# Minibinder edits at a loop-rich site on a DsrE family protein

A glutamate on a surface loop marks the site studied here on the target, a bacterial DsrE family protein. Several side chains of a 66-residue minibinder gather around it, while others reach neighbouring loops and strands. All structures and binding effects described here are computed, and none has been measured.

Target sequence: MKTVIVVFSDPQSGTQEALGRVVNALFLAYELKEKNRDFDLVFQGTGVRWPAELVKPEHPGHALYEAVLDHIVACGGCADVFGAGAGLAPTGIELVRDKTIPGTTGVLDLSRHLDAGHTLVTF

Starting binder sequence: NRLRPKLEPVVWERYLRFAAKSLEKTGEPSHAFLDSLRRHYPDVSDATIRREAIAILREYRAEKAQ

Predicted complex (target, then binder):
């Protein structure tokens, strides 16, 4: 049984809701890691902007981010569309491009998780 | 080792570092590492992916122990 946590919320919205969503996604990821569960934490859409903020030691989600970094991937095409490539490059997070969509550099295909029977939880 | 996906070196090193710790701690390669290998080698069986991942990680551990 695999859980896929997907963060779509946007740090550039500047809202407490966006912050609350990413922090709770990280908390869920941390709990799943503590339970030795199979999971991915995926930054998709505008969510690809989060790692550039989360790497900052003063960010309230930083410690949780570091604890679960080994489970993180991000959508590569989304990073290009939303200008997050520079922020992601030093993190070691894989940019996933397993779906070809004309006009993009390839995107992470969430439907592959549905086909595999994985549980998707979105933030 | 015949499996080496086309990943940036910083990404590959991150996978190796964390997956080697997972192998030592739990006896299993991290799921994230296995998933990355499956994405890059979709025609390779799960059994072969797992065997090759363990071999890669054991070689990585041996190199770092020097």
């Amino acid at each position: 049984m695999k859980t896929v946590i997907v963060v779509f919320s946007d740090p550039q919205s500047g809202t407490q809701e966006a912050l609350g969503r990413v922090v709770n996604a990280l908390f869920l990821a941390y709990e799943l890691k503590e339970k030795n569960r199979d999971f991915d934490l995926v930054f998709q859409g505008t969510g690809v902007r989060w790692p550039a903020e989360l790497v900052k030691p003063e960010h309230p989600g930083h410690a949780l981010y570091e604890a679960v970094l080994d489970h993180i991937v991000a959508c590569g095409g989304c990073a290009d569309v939303f200008g997050a490539g520079a922020g992601l490059a030093p993190t070691g997070i894989e940019l996933v491009r397993d779906k070809t969509i004309p006009g993009t550099t390839g995107v992470l295909d969430l439907s592959r998780h549905l086909d595999a029977g994985h549980t998707l939880v979105t933030f | 080792n015949r499996l080496r996906p086309k990943l940036e070196p910083v990404v590959w090193e991150r996978y190796l570092r964390f997956a080697a710790k997972s192998l030592e701690k739990t006896g299993e390669p991290s799921h994230a590492f296995l998933d990355s290998l499956r994405r890059h080698y979709p025609d390779v069986s799960d059994a072969t992916i797992r065997r090759e991942a363990i071999a890669i990680l054991r070689e990585y551990r041996a190199e770092k122990a020097q």

In the starting complex, that glutamate, target E94, forms a salt bridge with binder R39 and accepts hydrogen bonds from binder Y15, S36 and H40. The binder's first helix lies along target G92 and I93 and extends to L69 and D70. Its second helix places H31 beside target D38 and D35 beside target K2.

Each variant is built from, and compared with, the best design so far, called the reference. Edits always refer to binder residues.

## The N-terminal loop and the binder's helices

The L7Q variant is predicted to keep about the affinity of the reference. L7 sits in the loop before helix 1 and rests against target E94. Glutamine holds that contact without adding a hydrogen bond, and binder A32 comes up against target H71. The position apparently tolerates a neutral polar side chain, but the reference stays as it is.

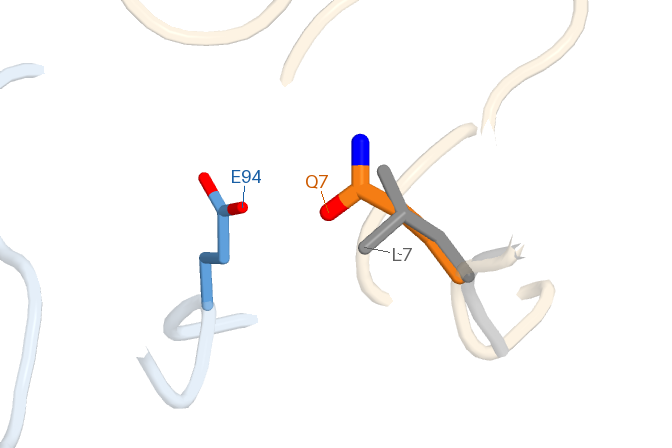
L7Q beside target E94, with the old side chain in gray, the new one in orange and target residues in blue, as in all the close-ups. The close-ups each come from a single predicted structure, whose polar contacts are dashed; the text goes by what most predictions agree on, which may be fewer bonds.

As a variant of the reference, the combination of R14Q, Y15H and A32S is a stronger predicted binder. In helix 1, Q14 keeps the arginine's contacts with target L69 and G92 and adds hydrogen bonds to the backbone of T91 and G92. H15 preserves the tyrosine's hydrogen bond to target E94, though with less surface contact. In helix 2, A32 only grazes target D70 and H71, whereas S32 hydrogen-bonds to the D70 backbone.

Small and medium-sized polar side chains plausibly suit a surface with exposed backbone groups, although no single edit can be credited. All three are carried forward.

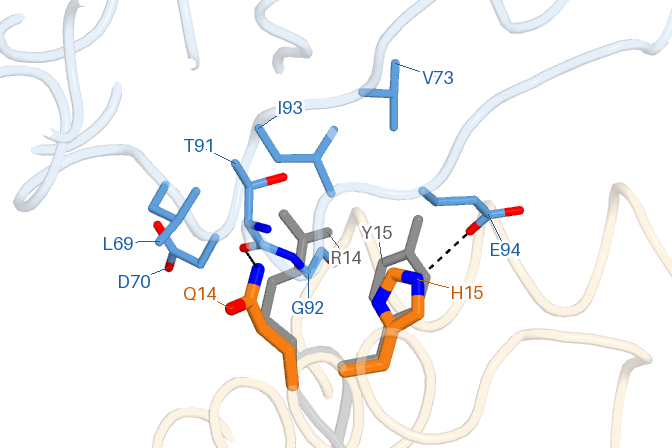
R14Q and Y15H with target L69, D70, V73 and T91 to E94.

With L57A, the modelled complex seems far more loosely bound, and the binder has no reliable placement on the target. L57 lies in helix 3 and makes no persistent contact with the target, so the interface contacts do not explain the result. An indirect effect through the binder's own structure is possible in this sequence. The edit is set aside.

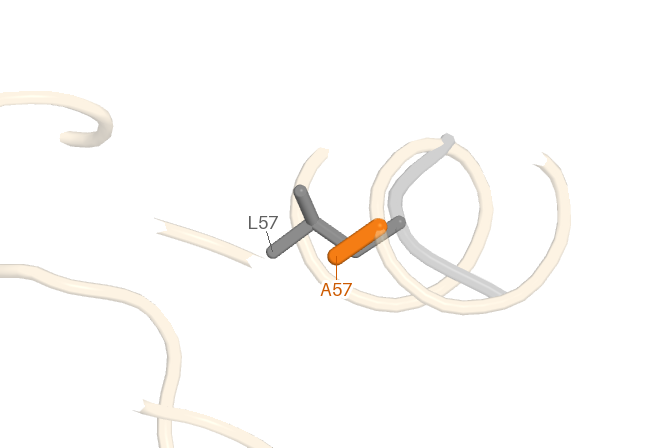
L57A, superimposed on the reference pose, with no target residue near enough to draw.

The next variant carries F18L, D35E and R61L, and its predicted affinity increases relative to the reference. L18 in helix 1 covers target L69 and D70, as the phenylalanine does. In helix 2, D35 pairs with target K2 but also lies close to the like charges of D38 and D40. The longer E35 keeps the salt bridge and, in this model, avoids those neighbours. Position 61 in helix 3 stays clear of the target with either residue.

Binder S32 also settles against target D70 and gains a hydrogen bond between the two backbones. Reduced repulsion and a closer fit may both contribute, but the effects cannot be separated. This variant becomes the reference.

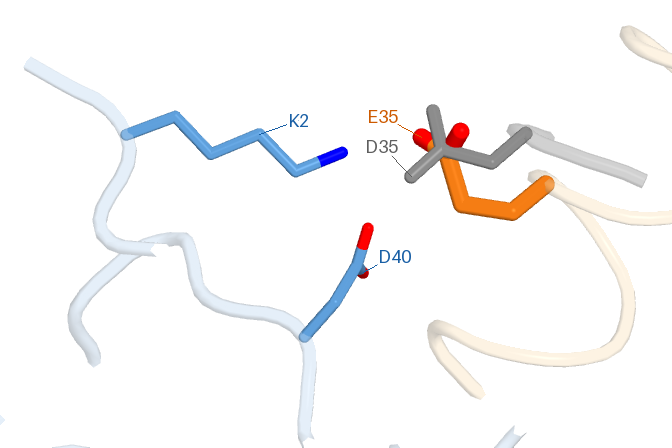
D35E with target K2 and D40.

The R17E variant is expected to gain affinity for the target. Position 17 is in helix 1, and neither arginine nor glutamate makes a lasting contact across the interface. The contacts therefore offer no explanation, though the charge reversal could alter interactions within the binder. E17 is retained.

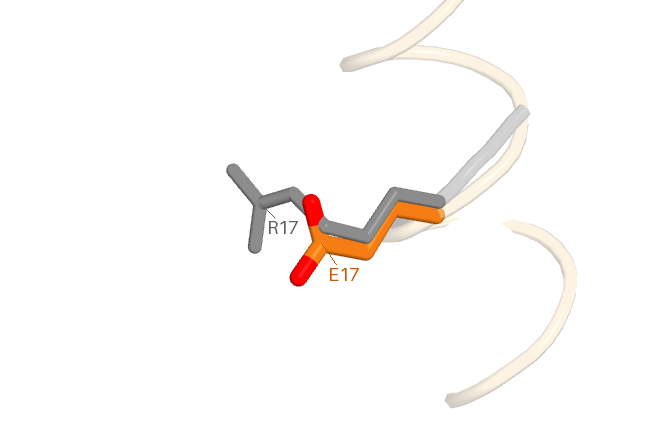
R17E, with no target residue within drawing range.

## Helix 2 and the surroundings of target E94

H31Q is predicted to be a much weaker binder than the reference. By this stage, H31 in helix 2 hydrogen-bonds to target D40 and to the backbone of F39, and it leans against H71. With glutamine, the model finds no dependable binding arrangement. Glutamine can also donate and accept hydrogen bonds, so the loss suggests that the shape and fixed geometry of the imidazole ring matter. H31 stays.

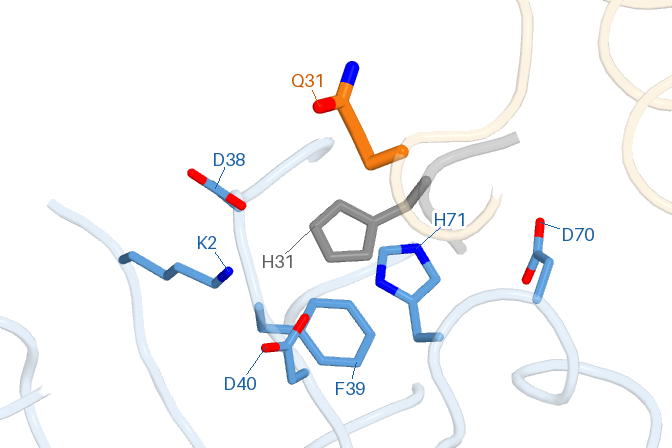
H31Q, superimposed on the reference pose, with target K2, D38, F39, D40, D70 and H71.

With L7R, the complex seems much less tightly bound in the prediction. Leucine lies against target E94, and an arginine might be expected to pair with that carboxylate, yet the binder's position becomes uncertain. Target E94 already has binder R39 as a partner, so a further long cation may crowd the site or compete for it. The edit is rejected.

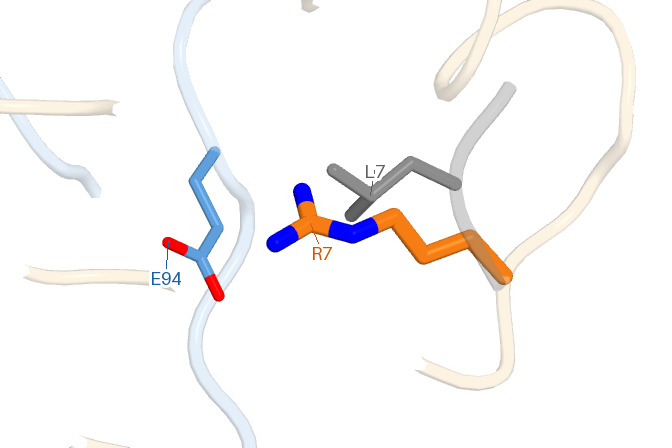
L7R next to target E94.

For R39H, computed affinity falls sharply relative to the reference. R39 extends from helix 2 to form the salt bridge with target E94 and to lie against V96. Histidine is shorter and mostly neutral, making it a poor substitute in either role, and the variant yields no well-defined complex. The reference keeps its arginine.

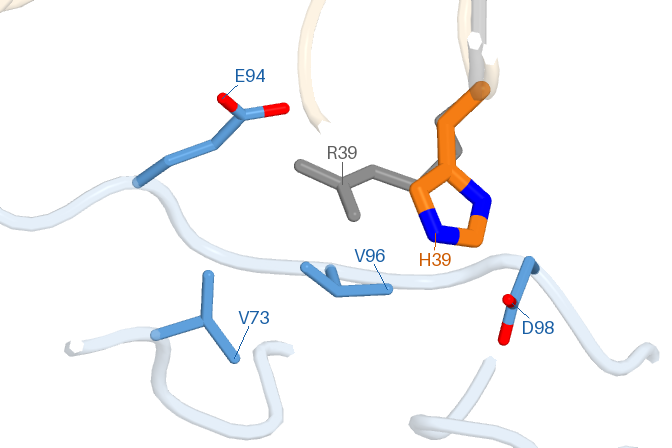
R39H, superimposed on the reference pose, with target V73, E94, V96 and D98.

The L7I variant is predicted to lose much of its affinity for the target. Isoleucine makes only glancing contact with target E94, where leucine rests firmly, and a hydrogen bond from binder H40 to E94 does not compensate. The two side chains have the same size and similar hydrophobicity, but isoleucine branches next to the backbone. Since glutamine is tolerated in the starting design, shape and reach seem more important here than hydrophobicity. L7 is kept.

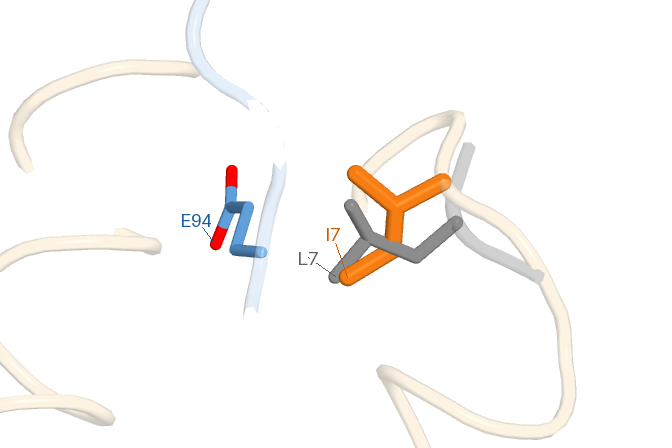
L7I next to target E94.

As a variant of the reference, R39V is a far weaker binder in the model. Valine has no charge to offer target E94 and much less reach toward V96, and no trustworthy pose emerges. As with histidine, the result points to a need for the arginine's length, its charge or both. The edit is discarded.

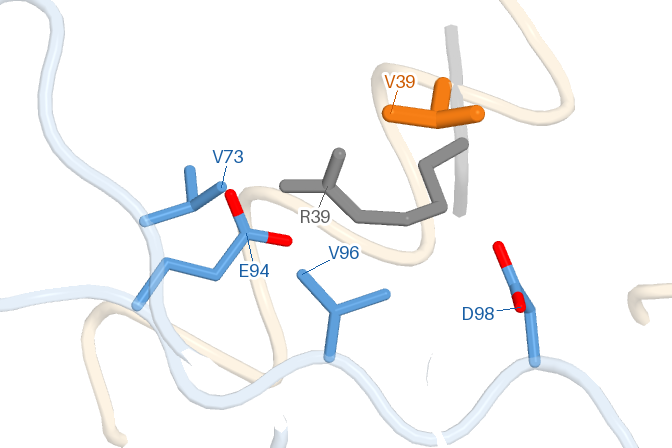
R39V with target V73, E94, V96 and D98.

## The L69–D70 patch and its neighbours

With L18V, the predicted complex seems more loosely bound. L18 spans target L69 and D70, whereas the shorter valine reaches only D70. Binder Q14, one helical turn away, also loses contact with L69. Poorer coverage of this hydrophobic target residue is a likely cause, and L18 remains in the reference.

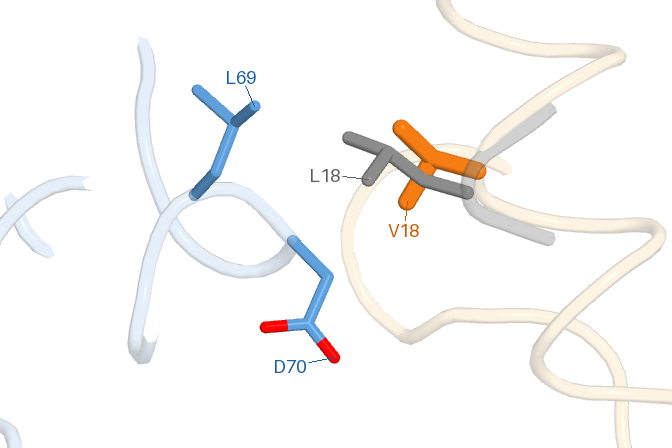
L18V with target L69 and D70.

The edit S36T brings a large decrease in predicted affinity. S36 in helix 2 donates a hydrogen bond to target E94. Threonine retains the hydroxyl, but the binder can no longer be placed with confidence. Its extra methyl group may not fit among the side chains around E94, or may turn the hydroxyl away. Serine is retained.

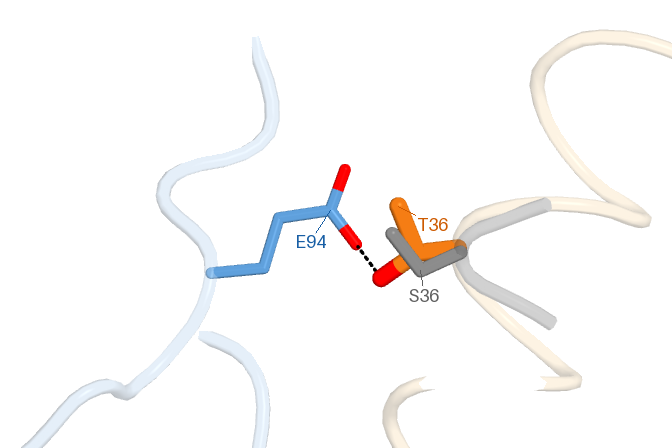
S36T beside target E94.

The variant combining N1G, Q14R and H31P is expected to lose a great deal of affinity. Position 1 has no stable target contact before or after the edit. Restoring arginine at position 14 leaves contact with target G92 but gives up L69 and the hydrogen bonds to the T91 and G92 backbone. P31 still touches target H71, but cannot reproduce the histidine's hydrogen bonds to F39 and D40, and proline may also distort helix 2.

Polar contacts thus disappear at two separate parts of the site, and their shares of the loss are unknown. None of these edits is kept.

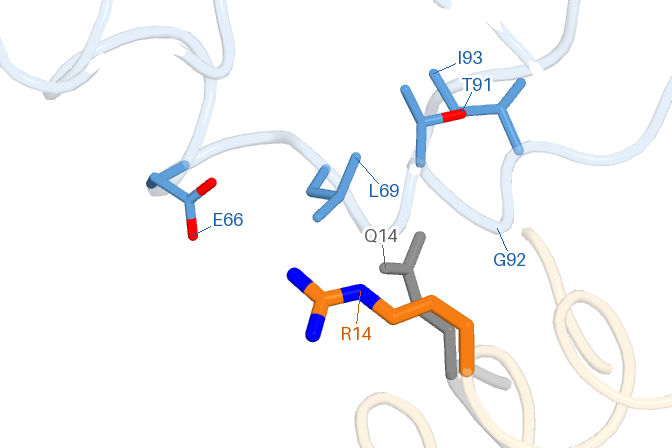
Q14R with target E66, L69, T91, G92 and I93.

L18M is predicted to be about as effective a binder as the reference. Methionine reaches both target L69 and D70, although binder Q14 again loses contact with L69. The valine variant shares that loss, so the comparison suggests that what counts is whether residue 18 itself reaches L69. With no clear gain, the reference keeps leucine.

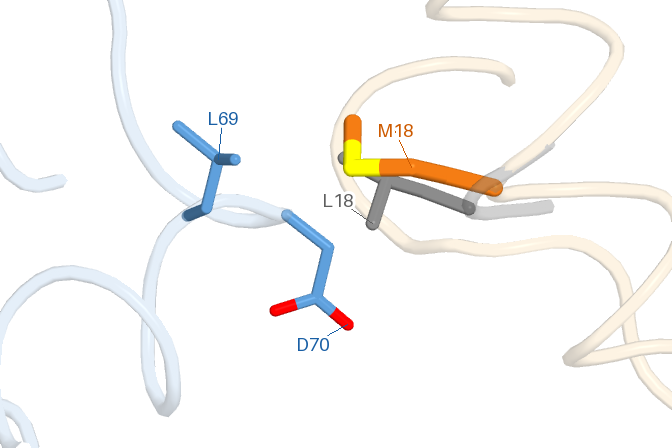
L18M with target L69 and D70.

With L7H, L18N and H31F together, the computed complex seems far more loosely bound and has no settled geometry. H7 puts a ring where leucine meets target E94, and N18 offers a short polar group to the hydrophobic L69. F31 keeps an aromatic ring but lacks the nitrogens that bond to target F39 and D40. Any of these could be responsible, and all three are dropped.

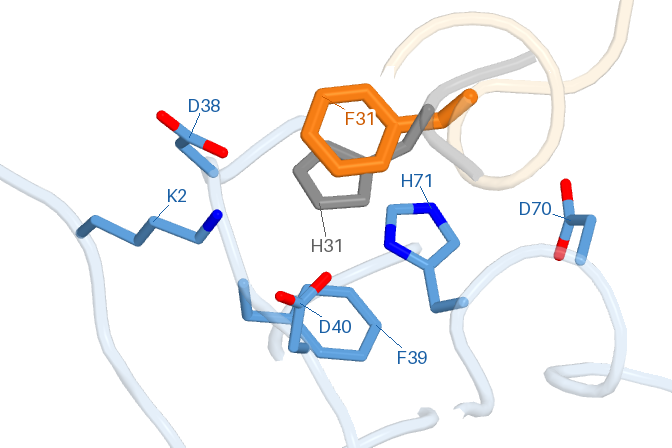
H31F with target K2, D38, F39, D40, D70 and H71.

For the variant with Q14W, L18A and E35Y, predicted affinity drops steeply, and the binding mode is unresolved. Tryptophan replaces the amide that bonds to the target's T91 and G92 backbone with a bulky ring system. Alanine is probably too short to cover target L69, and tyrosine cannot form the salt bridge with target K2. The combined result does not show which change matters most. The reference is unchanged.

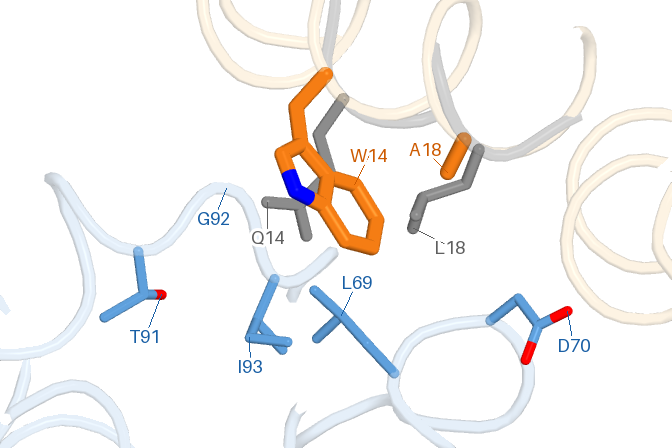
Q14W and L18A, superimposed on the reference pose, with target L69, D70, T91, G92 and I93.

## Helix 3 and position 39

The L57A variant, now built on the current reference, is predicted to gain affinity for the target. Neither leucine nor alanine holds a contact with the target from this helix 3 position. The same edit is strongly unfavorable in the earlier design, which lacks R17E, F18L, D35E and R61L. Its effect may depend on those changes, or the reversal may reflect uncertainty in the prediction; the contacts do not decide the matter. A57 is carried forward.

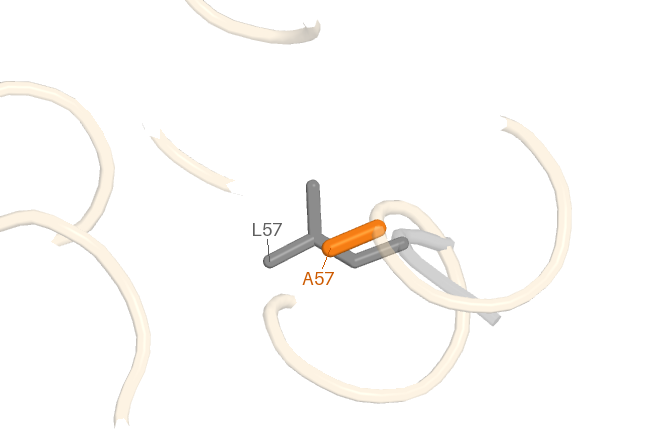
L57A, with no target residue close enough to be shown.

As a variant of the new reference, R39I is a much weaker predicted binder. Isoleucine could in principle suit target V96, but it cannot replace the salt bridge to E94, and the model gives no reliable complex. Together with histidine and valine, it suggests that a shorter, largely uncharged side chain is inadequate here. R39 stays.

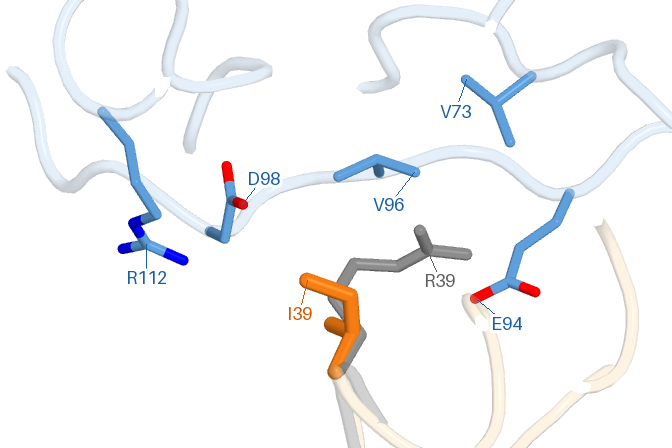
R39I, superimposed on the reference pose, with target V73, E94, V96, D98 and R112.

## The resulting design

The best design overall carries R14Q, Y15H, R17E, F18L, A32S, D35E, L57A and R61L. It is predicted to bind far better than the starting design, and its interface is modelled with confidence.

Final binder sequence: NRLRPKLEPVVWEQHLELAAKSLEKTGEPSHSFLESLRRHYPDVSDATIRREAIAIAREYLAEKAQ

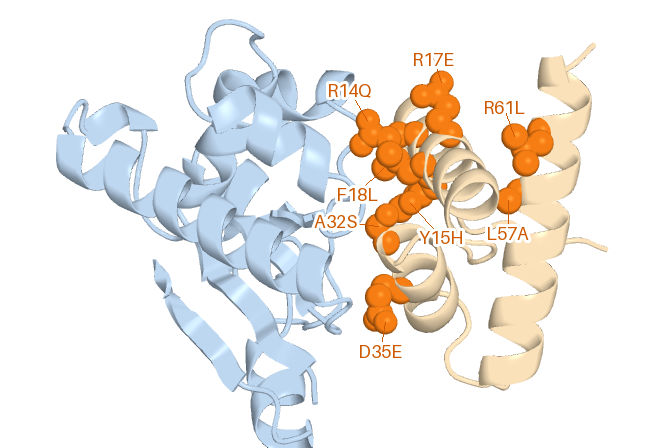
The whole final complex, with the target in pale blue, the binder in pale orange and side chains that differ from the start as orange spheres.

## What the target asks of a binder

The predictions favor a closely fitted set of partners around target E94. Binder R39 supplies the salt bridge and also meets V96, while S36 and H15 provide hydrogen bonds and L7 and V11 add surface contact. Histidine, valine and isoleucine at 39 are all strongly disfavored, as is threonine at 36. Position 7 accepts leucine or, in the starting design, glutamine, but not isoleucine or arginine.

Along the target's L69–D70 patch and T91–G92 backbone, the models favor a hydrophobic residue at binder position 18 that is long enough to reach L69, such as leucine or methionine. Q14 and S32 contribute hydrogen bonds to the target backbone, though neither is tested alone. Near target F39, D40 and H71, binder position 31 favors histidine, for which even glutamine is a poor replacement. Binder E35 pairs with target K2, but in the final model it lies near the like charges of D38 and D40, so that repulsion is not fully relieved.

Overall, the predictions favor preserving side-chain reach and hydrogen-bond geometry, and avoiding branching next to the backbone at positions 7, 18, 36 and 39. Residues away from the interface, such as 17 and 57, also shift predicted affinity and are best judged in the exact sequence that will carry them.